Target sequence: MLIRDILKKKGNKTITTSKETKIVDIAHILAKENIGAIVILEKEKVIGILSERDVVRGFIQKKSVRNTEVQELMTKNVFTCGLEDNNEDLLTLMVTKHFRHLPVIDKGKLVGVVSIGDLVKDRTKRLKKEIDQLKSYVTKSY
Starting binder sequence: QVQLVESGGGLVQPGRSLRLSCAASGYDIEYSVMAWYRQAPGKQRELVASITPLSSTNYADSVKGRFTISRDNGKNTVYLQMNSLKPEDTAVYYCNVNATDYWGQGTQVTVSS

Predicted starting complex, target first:
Amino acid sequence: MLIRDILKKKGNKTITTSKETKIVDIAHILAKENIGAIVILEKEKVIGILSERDVVRGFIQKKSVRNTEVQELMTKNVFTCGLEDNNEDLLTLMVTKHFRHLPVIDKGKLVGVVSIGDLVKDRTKRLKKEIDQLKSYVTKSY
Amino acid sequence: QVQLVESGGGLVQPGRSLRLSCAASGYDIEYSVMAWYRQAPGKQRELVASITPLSSTNYADSVKGRFTISRDNGKNTVYLQMNSLKPEDTAVYYCNVNATDYWGQGTQVTVSS
Repeated sequence: MLIRDILKKKGNKTITTSKETKIVDIAHILAKENIGAIVILEKEKVIGILSERDVVRGFIQKKSVRNTEVQELMTKNVFTCGLEDNNEDLLTLMVTKHFRHLPVIDKGKLVGVVSIGDLVKDRTKRLKKEIDQLKSYVTKSY
Repeated sequence: QVQLVESGGGLVQPGRSLRLSCAASGYDIEYSVMAWYRQAPGKQRELVASITPLSSTNYADSVKGRFTISRDNGKNTVYLQMNSLKPEDTAVYYCNVNATDYWGQGTQVTVSS
């Protein structure tokens, strides 16, 4: 299964923000949209990613949370994947490299975000289907 | 600091080949979509080829079958092998961390008799 298929199941809504947005507003967005990370765009280009964990860290470390901007806490060295990447191989990469979220890029544009949870959910569903098919072969008619 | 440095451009006759290199520093190309773009005089910059972390590739129709994008993660370098070059391939070629503002300075490719 390809990342393209995962994004279809998730829906195509991609929530982004700008680097000047306050982290208190990001906390609200993450909770409202029920997402674990948000991509930061500038002039339609990916410049960073900020996770729930980053927001929590900011609340603890910063004296003026109200004035803390996304750009102060975001991960700037953002790694990405493509629509045609295989789910199973990408999950292995994400676990090995400790990537929890990856922006999905197609033809130079952000088209979505996938989480390790999205890929685990898909793998679990596919493994169960294979198990059920194998059980059917073993017990078929007999 | 992210830096991308292209090389391998030059003047060649139609039908010949060139190999472009893009050496990256301050960024691991292994874990991102990398792309080659080109811009001819008076035209908009256009996507030529891209490669994903799992080595899925995409090509502009005008270069399919002639160009091949690849990478060497050990050298942190992306390549564009350009075969059967045509005059319309004349452009400045840029390496890009796709969907970002991280661009190289470009390398000129000129294809003429």

The target is inosine-5'-monophosphate dehydrogenase from Alphaproteobacteria, possibly only one domain of it. The enzyme catalyses a key step in making guanine nucleotides. The binder is a nanobody of 113 residues, and both chains are numbered sequentially as shown. Structures and outcomes alike are computed here; no experiment has tested them.

The site on the target mixes three kinds of surface. Leu90, Leu93, Phe99 and Leu102 offer nonpolar side chains. Glu84, Asp85 and Asp89 form an acidic edge. Val46, Ile105 and Lys109 lie on strands, with Lys45 nearby. Between them runs a loop from Lys76 to Cys81.

The starting nanobody meets this site with all three CDRs. In CDR1, Tyr31 rests against target Phe79, Leu93, Lys97 and Phe99, and Val33 sits by Thr80, Cys81 and Ile105. In CDR2, Leu54 covers Asp85, Asp89 and Leu90. In CDR3, Ala99 pairs backbone to backbone with Val46. Each round below tries its swaps on the current lead, which at first is this starting design.

## Round 1: S32A

Put simply, S32A is predicted to make this binder stick to the target much less tightly. The current lead stays as it was. In CDR1, the side chain of Ser32 hydrogen-bonds to the backbone of the target's Thr80. Alanine has no polar group to do that, which may contribute to the drop. The variant's placement on the target is too uncertain to show what replaces the bond.

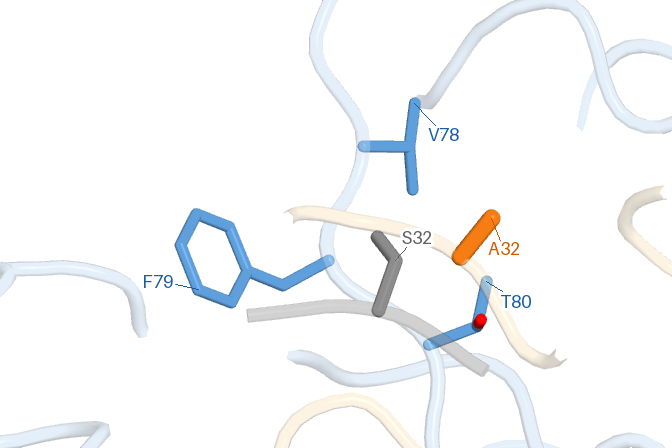
Close-up of S32A near target Val78, Phe79 and Thr80, with the old side chain gray, the new one orange and the target's residues blue. These views use one predicted model apiece and draw its polar contacts as dashes; some don't hold up in repeat predictions, and the text doesn't count them.

## Round 2: Y27W/A99E

Against the target, the Y27W/A99E form is predicted to perform far worse than the current lead, which is kept. In CDR1, Tyr27 touches the target's Asn77 and Phe79 and hydrogen-bonds through its side chain to the backbone of Val78. In CDR3, Ala99 pairs with the backbone of Val46 and lies against Ile105 and Lys109. Neither new residue has a trustworthy modelled position. Glutamate is larger than alanine and charged, which may suit the ground by Ile105 poorly, but the round cannot separate the two swaps.

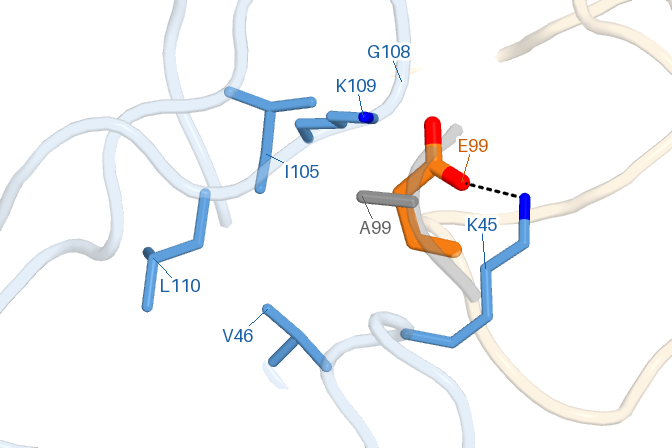
Close-up of A99E with target Lys45, Val46, Ile105, Gly108, Lys109 and Leu110.

## Round 3: S32A/P53M/S56N

In silico, the S32A/P53M/S56N variant's predicted affinity improves over the current lead. All three swaps are carried forward. In CDR2, Pro53 touches the target's Thr80 and Cys81; Met53 keeps both and adds Leu90, Leu93 and Leu102. Also in CDR2, Asn56 keeps Ser56's side-chain bond to the backbone of Glu84 and gains one to Asp85. Ala32 makes only slight contact with Thr80.

Elsewhere, the binder's Asn98 gains hydrogen bonds to Thr80 and the backbone of Val78 but leaves Ile105, Tyr31 loses its bond to Lys97, and Asp28 moves off Phe79. Methionine's longer nonpolar side chain plausibly suits the leucines, though the gain belongs to the trio. S32A, so costly alone, is evidently tolerated in this company.

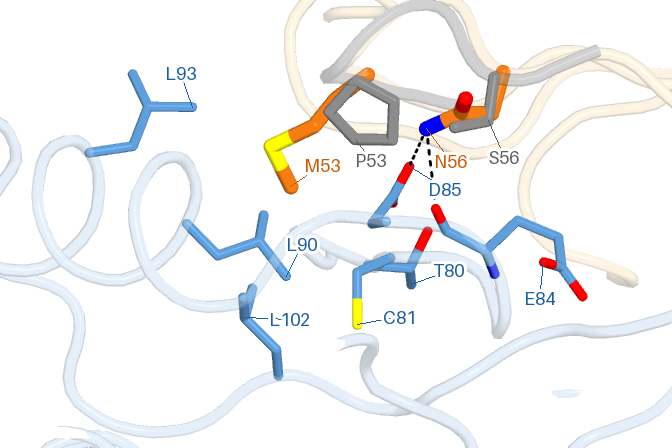
Close-up of P53M and S56N with target Thr80, Cys81, Glu84, Asp85, Leu90, Leu93 and Leu102.

## Round 4: Y31D

Put simply, Y31D is predicted to make this binder stick to the target about as tightly as before. The swap is not carried forward, so Tyr31 stays. Tyr31 lies against the target's Phe79, Leu93 and Lys97. Asp31 keeps Phe79 and the backbone pairing with Thr80, gives up Leu93, and forms a salt bridge with Lys97. The new attraction between opposite charges may offset the lost nonpolar contact. Nearby, the binder's Glu30 also forms a salt bridge with Lys97, while Asn98 loses its bonds to Val78 and Thr80.

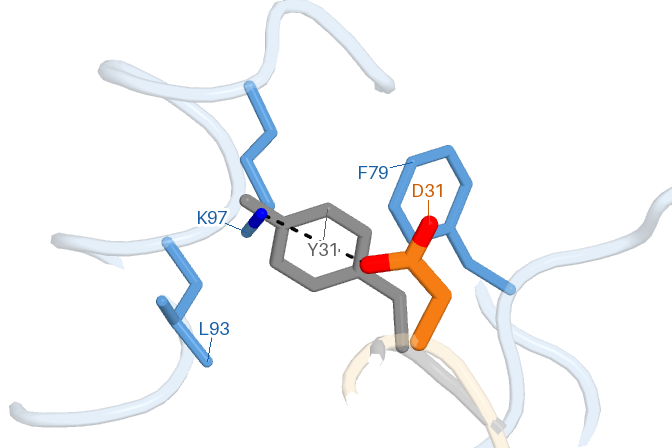
Close-up of Y31D with target Phe79, Leu93 and Lys97.

## Round 5: Y31N/V33N/L54T

Against the target, the Y31N/V33N/L54T form is predicted to perform far worse than the current lead, which remains in place. Tyr31 and Val33, both in CDR1, share the target's Thr80 through backbone hydrogen bonds; Val33 also touches Cys81 and Ile105. Leu54, in CDR2, covers Asp85, Asp89 and Leu90. The model cannot settle where the three new residues go. All three swaps put a polar side chain where a larger or more nonpolar one had been, which may weaken the contact, but the blame cannot be divided among them.

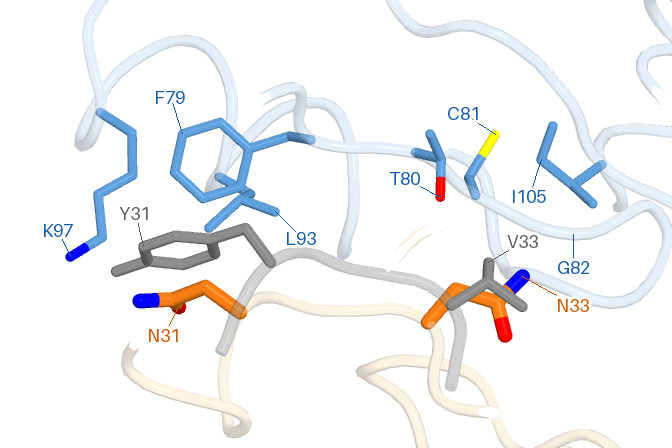
Close-up of Y31N and V33N with target Phe79, Thr80, Cys81, Gly82, Leu93, Lys97 and Ile105.

## Round 6: D28S/L54P

In silico, the D28S/L54P variant's predicted affinity declines sharply relative to the current lead, which is unchanged. Asp28, in CDR1, meets the target's Asn77 through a backbone hydrogen bond, not through its acidic side chain. Leu54, in CDR2, spans Asp85, Asp89 and Leu90. No reliable position emerges for either replacement. Proline is smaller than leucine and may cover this patch less well, yet D28S came with it, so the cause stays open.

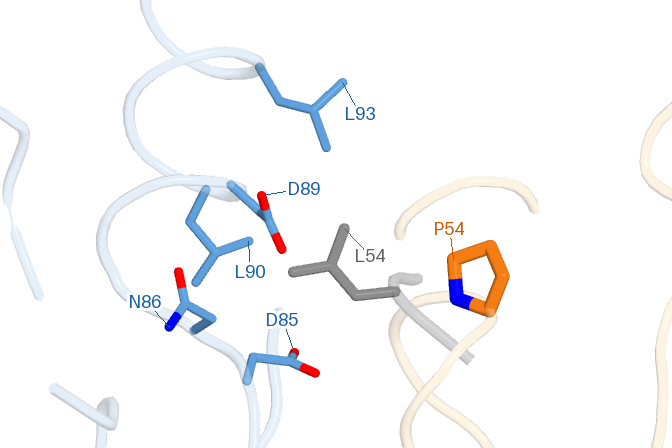
Close-up of L54P, the variant laid onto the earlier design's pose, with target Asp85, Asn86, Asp89, Leu90 and Leu93.

## Round 7: D101S

Put simply, D101S is predicted to make this binder stick to the target more tightly. Ser101 joins the current lead. Asp101, in CDR3, rests against the target's Lys45, and serine makes only faint contact there. Elsewhere, the binder's Asn98 returns to Ile105 and Ala99 touches Lys109, but Met53 loses Leu90 and Asn98 loses its bonds to Thr80 and the backbone of Val78. Giving up a negative charge beside a lysine would not be expected to help, and these mixed changes do not explain why it does here.

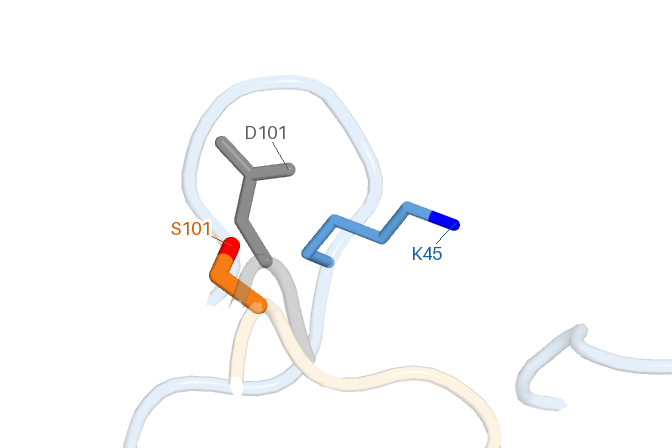
Close-up of D101S with target Lys45.

## Round 8: L54K/Y102M

Against the target, the L54K/Y102M form is predicted to perform far worse than the current lead, so neither swap is kept. In CDR2, Lys54 still touches the target's Asp85 and Asp89, as Leu54 did, but loses Leu90. In CDR3, residue 102 has the same slight contact with Lys76 before and after. The binder's Met53 picks up Leu90 and drops Phe99. Lysine's charge should suit the two aspartates, so the lost nonpolar contact may matter more, though the swaps were not tested apart.

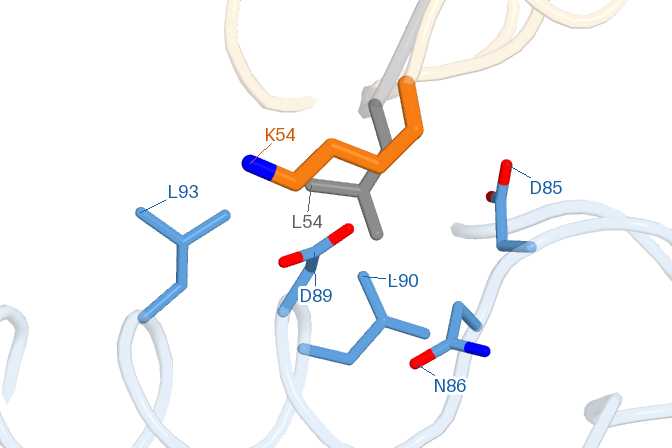
Close-up of L54K with target Asp85, Asn86, Asp89, Leu90 and Leu93.

## Round 9: A99V/Y102H

In silico, the A99V/Y102H variant's predicted affinity falls far below that of the current lead, which stands. Ala99, in CDR3, pairs with the backbone of the target's Val46 and touches Ile105, Gly108 and Lys109. Val99 loses all of these and lies against Val78 instead. His102 gives up the slight contact Tyr102 had with Lys76, and the binder's Met53 leaves Phe99. Valine's extra bulk may not fit where alanine sat, but Y102H could also contribute.

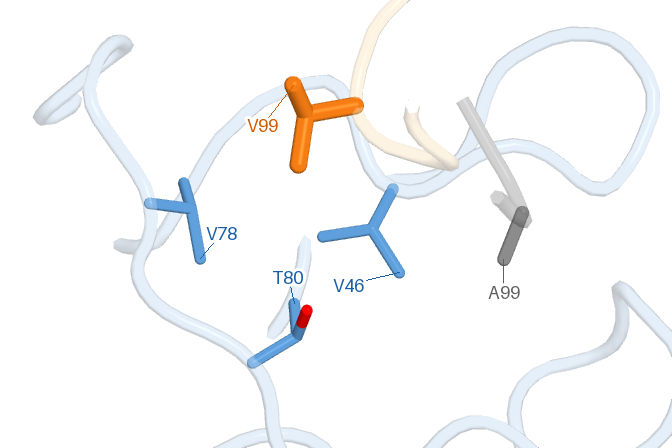
Close-up of A99V, the old binder laid onto the new pose, with target Val46, Val78 and Thr80.

## Round 10: M53F

Put simply, M53F is predicted to make this binder stick to the target much less tightly. Met53 stays in the current lead. From CDR2 it reaches the target's Leu93 and Phe99. Phenylalanine is nonpolar too, so polarity is not the issue; its rigid aromatic ring may adapt less well than methionine's flexible chain. The variant's pose is too uncertain to show which contacts survive. As the only swap in the round, M53F accounts for the whole drop.

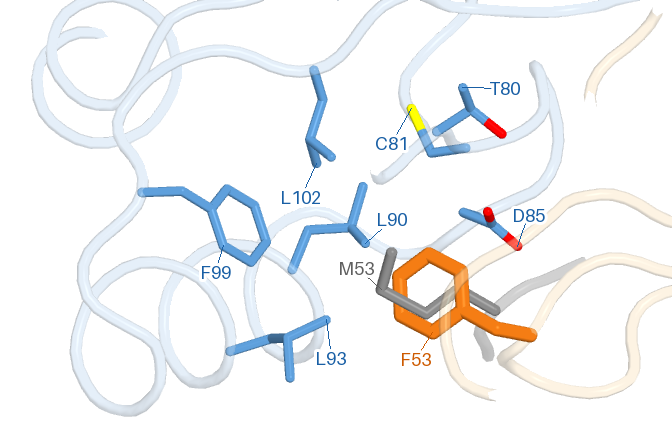
Close-up of M53F with target Thr80, Cys81, Asp85, Leu90, Leu93, Phe99 and Leu102.

## Round 11: S55G/N98S

Against the target, the S55G/N98S form is predicted to perform better than the current lead, and both swaps are carried forward. Residue 55, in CDR2, has no lasting contact with the target as either serine or glycine. In CDR3, Asn98 rests against Ile105, while the smaller Ser98 makes only light contact with Ile105 and Gly108. Elsewhere, the binder's Asp28 regains its backbone bond to Asn77 and Met53 regains Leu90, while Ala99 loses Gly108. These small shifts do not clearly explain the gain, nor show which swap brings it.

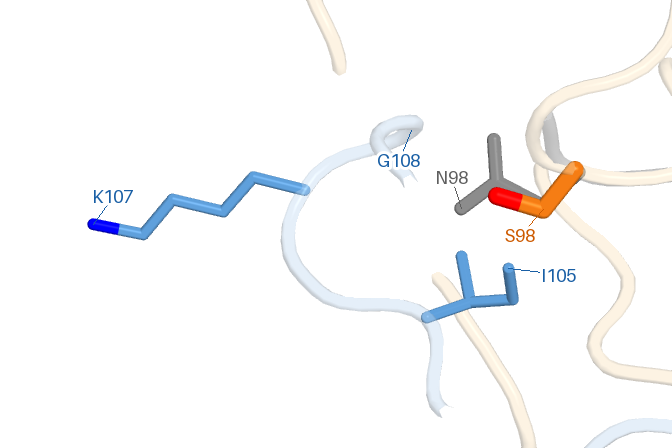
Close-up of N98S with target Ile105, Lys107 and Gly108.

## Round 12: D28Q

In silico, the D28Q variant's predicted affinity is about on par with the current lead, which keeps Asp28. In CDR1, residue 28 hydrogen-bonds to the target's Asn77 through its own backbone, and Gln28 keeps that bond. Aspartate's negative charge therefore seems to matter little here, since removing it changes neither the listed contact nor, to any clear degree, the outcome.

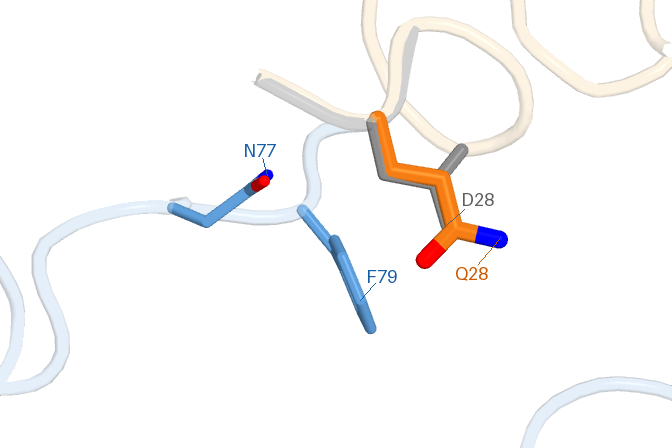
Close-up of D28Q with target Asn77 and Phe79.

## Round 13: L54F/N56Q/S98I

Put simply, L54F/N56Q/S98I is predicted to make this binder stick to the target much less tightly, and the current lead is retained. In CDR2, Leu54 covers the target's Asp85, Asp89 and Leu90, while Asn56 hydrogen-bonds to Asp85 and the backbone of Glu84. In CDR3, Ser98 lightly meets Ile105 and Gly108. None of the replacements has a dependable modelled position. Each is larger than the residue it replaces, so crowding is possible, but no single swap can be blamed.

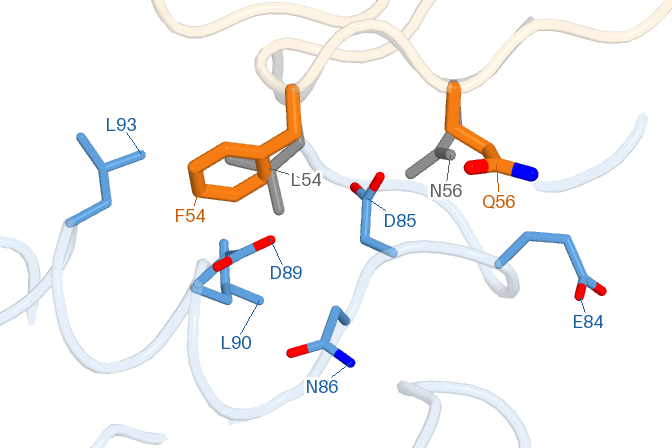
Close-up of L54F and N56Q with target Glu84, Asp85, Asn86, Asp89, Leu90 and Leu93.

## Round 14: D28M/A99Q

Against the target, the D28M/A99Q form is predicted to perform far worse than the current lead, which holds. In CDR1, Met28 loses the backbone bond to the target's Asn77. In CDR3, Gln99 loses Ala99's pairing with Val46 and its contacts with Ile105 and Lys109, gaining a side-chain bond to the backbone of Val78. The binder's Tyr31 also gains a bond to Lys97. Glutamine's larger, polar side chain may suit alanine's place poorly, though D28M may share the cost.

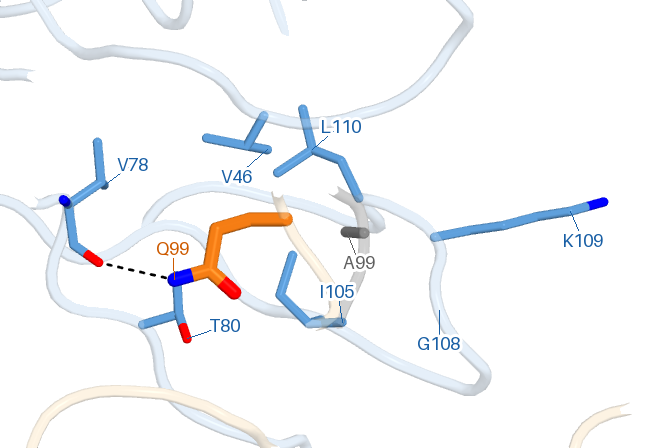
Close-up of A99Q with target Val46, Val78, Thr80, Ile105, Gly108, Lys109 and Leu110.

## Round 15: Y31L/S98R

In silico, the Y31L/S98R variant's predicted affinity declines steeply relative to the current lead, which is unaltered. Tyr31, in CDR1, touches the target's Phe79, Leu93, Lys97 and Phe99 and pairs with the backbone of Thr80. Ser98, in CDR3, has light contact with Ile105 and Gly108. Where the new residues settle is unclear. Leucine offers neither tyrosine's aromatic ring nor a charge for Lys97, which may hurt, but S98R is a second possible cause.

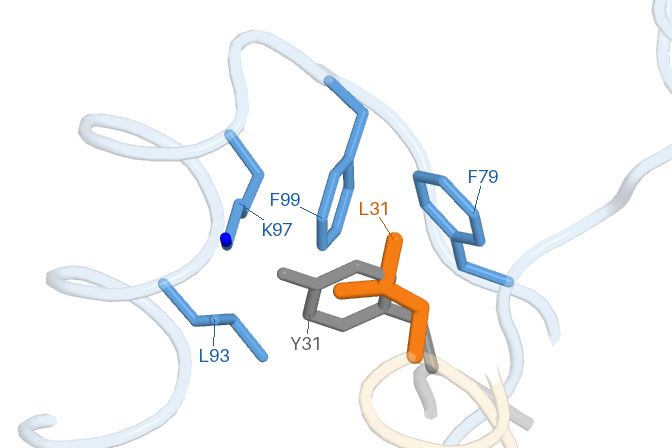
Close-up of Y31L with target Phe79, Leu93, Lys97 and Phe99.

## Round 16: S98A

Put simply, S98A is predicted to make this binder stick to the target about as tightly as before. The current lead keeps Ser98. In CDR3, Ala98 retains the light contact with the target's Ile105 and loses the one with Gly108. Serine's hydroxyl group therefore seems to add little at this spot.

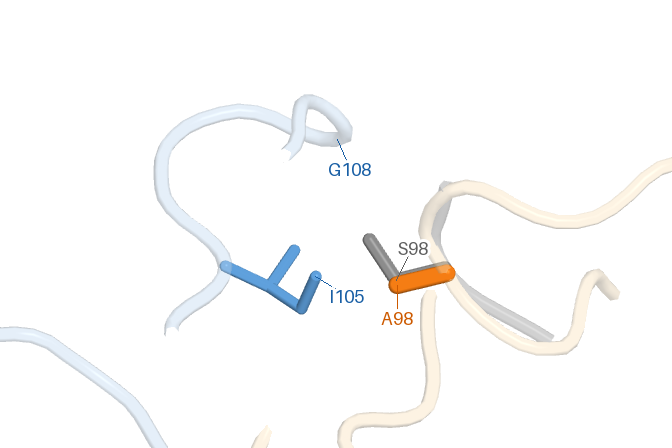
Close-up of S98A with target Ile105 and Gly108.

## Round 17: L54Y/A99S

Against the target, the L54Y/A99S form is predicted to perform far worse than the current lead, and neither swap is adopted. Leu54, in CDR2, covers the target's Asp85, Asp89 and Leu90; Ala99, in CDR3, pairs with Val46 and touches Ile105 and Lys109. The model commits to no position for Tyr54 or Ser99. Tyrosine is bulkier than leucine and serine more polar than alanine, so either could disturb its patch, and the round does not say which does.

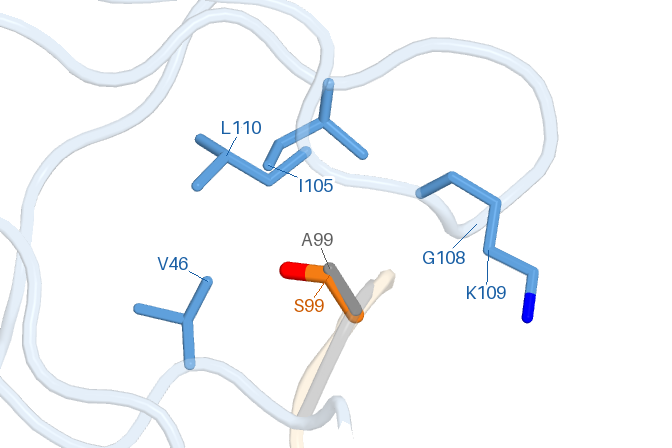
Close-up of A99S with target Val46, Ile105, Gly108, Lys109 and Leu110.

## Where the lead ends up

The best design overall is the lead from round 11, carrying S32A/P53M/S55G/S56N/N98S/D101S. It is predicted to bind far better than the starting design, and its modelled interface is confident.

Final binder sequence: QVQLVESGGGLVQPGRSLRLSCAASGYDIEYAVMAWYRQAPGKQRELVASITMLGNTNYADSVKGRFTISRDNGKNTVYLQMNSLKPEDTAVYYCNVSATSYWGQGTQVTVSS

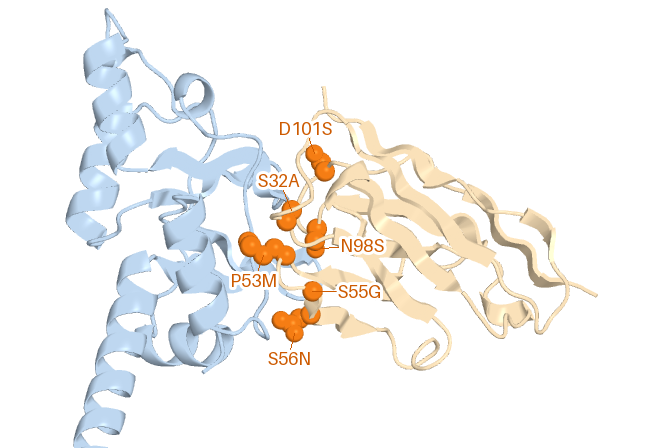
The whole final complex, target pale blue and binder pale orange, with the side chains that differ from the start as orange spheres.

## What this target wants from a binder

The predictions favor a flexible nonpolar side chain at binder position 53, facing the target's Leu90, Leu93, Phe99 and Leu102. Methionine arrived in a successful trio, and phenylalanine alone cost a great deal. Beside it, they favor keeping Leu54 over Asp85, Asp89 and Leu90: threonine, proline, lysine, phenylalanine and tyrosine all came in poor rounds, though never alone. Asn56 suits the acidic edge, with bonds to Asp85 and the backbone of Glu84; longer glutamine appeared only in a losing trio.

In CDR3, small, nonpolar Ala99 looks worth keeping for its pairing with Val46. Glutamate, valine, glutamine and serine all failed there, each with a partner swap. Position 98 accepts serine or alanine equally, while isoleucine and arginine appeared only in losing combinations. Ser101 is favored over aspartate, for reasons the contacts leave open.

In CDR1, position 31 can serve through tyrosine's broad contact or aspartate's salt bridge with Lys97; asparagine and leucine did poorly in company. Val33 is best left nonpolar, on the evidence of one mixed round. Position 28 tolerates glutamine, consistent with its contact coming from the backbone. Position 32 depends on context: alanine hurt the starting design, yet belongs to the best one.

The main things to avoid are a rigid ring at 53 and, less certainly, any change at 54 or 99.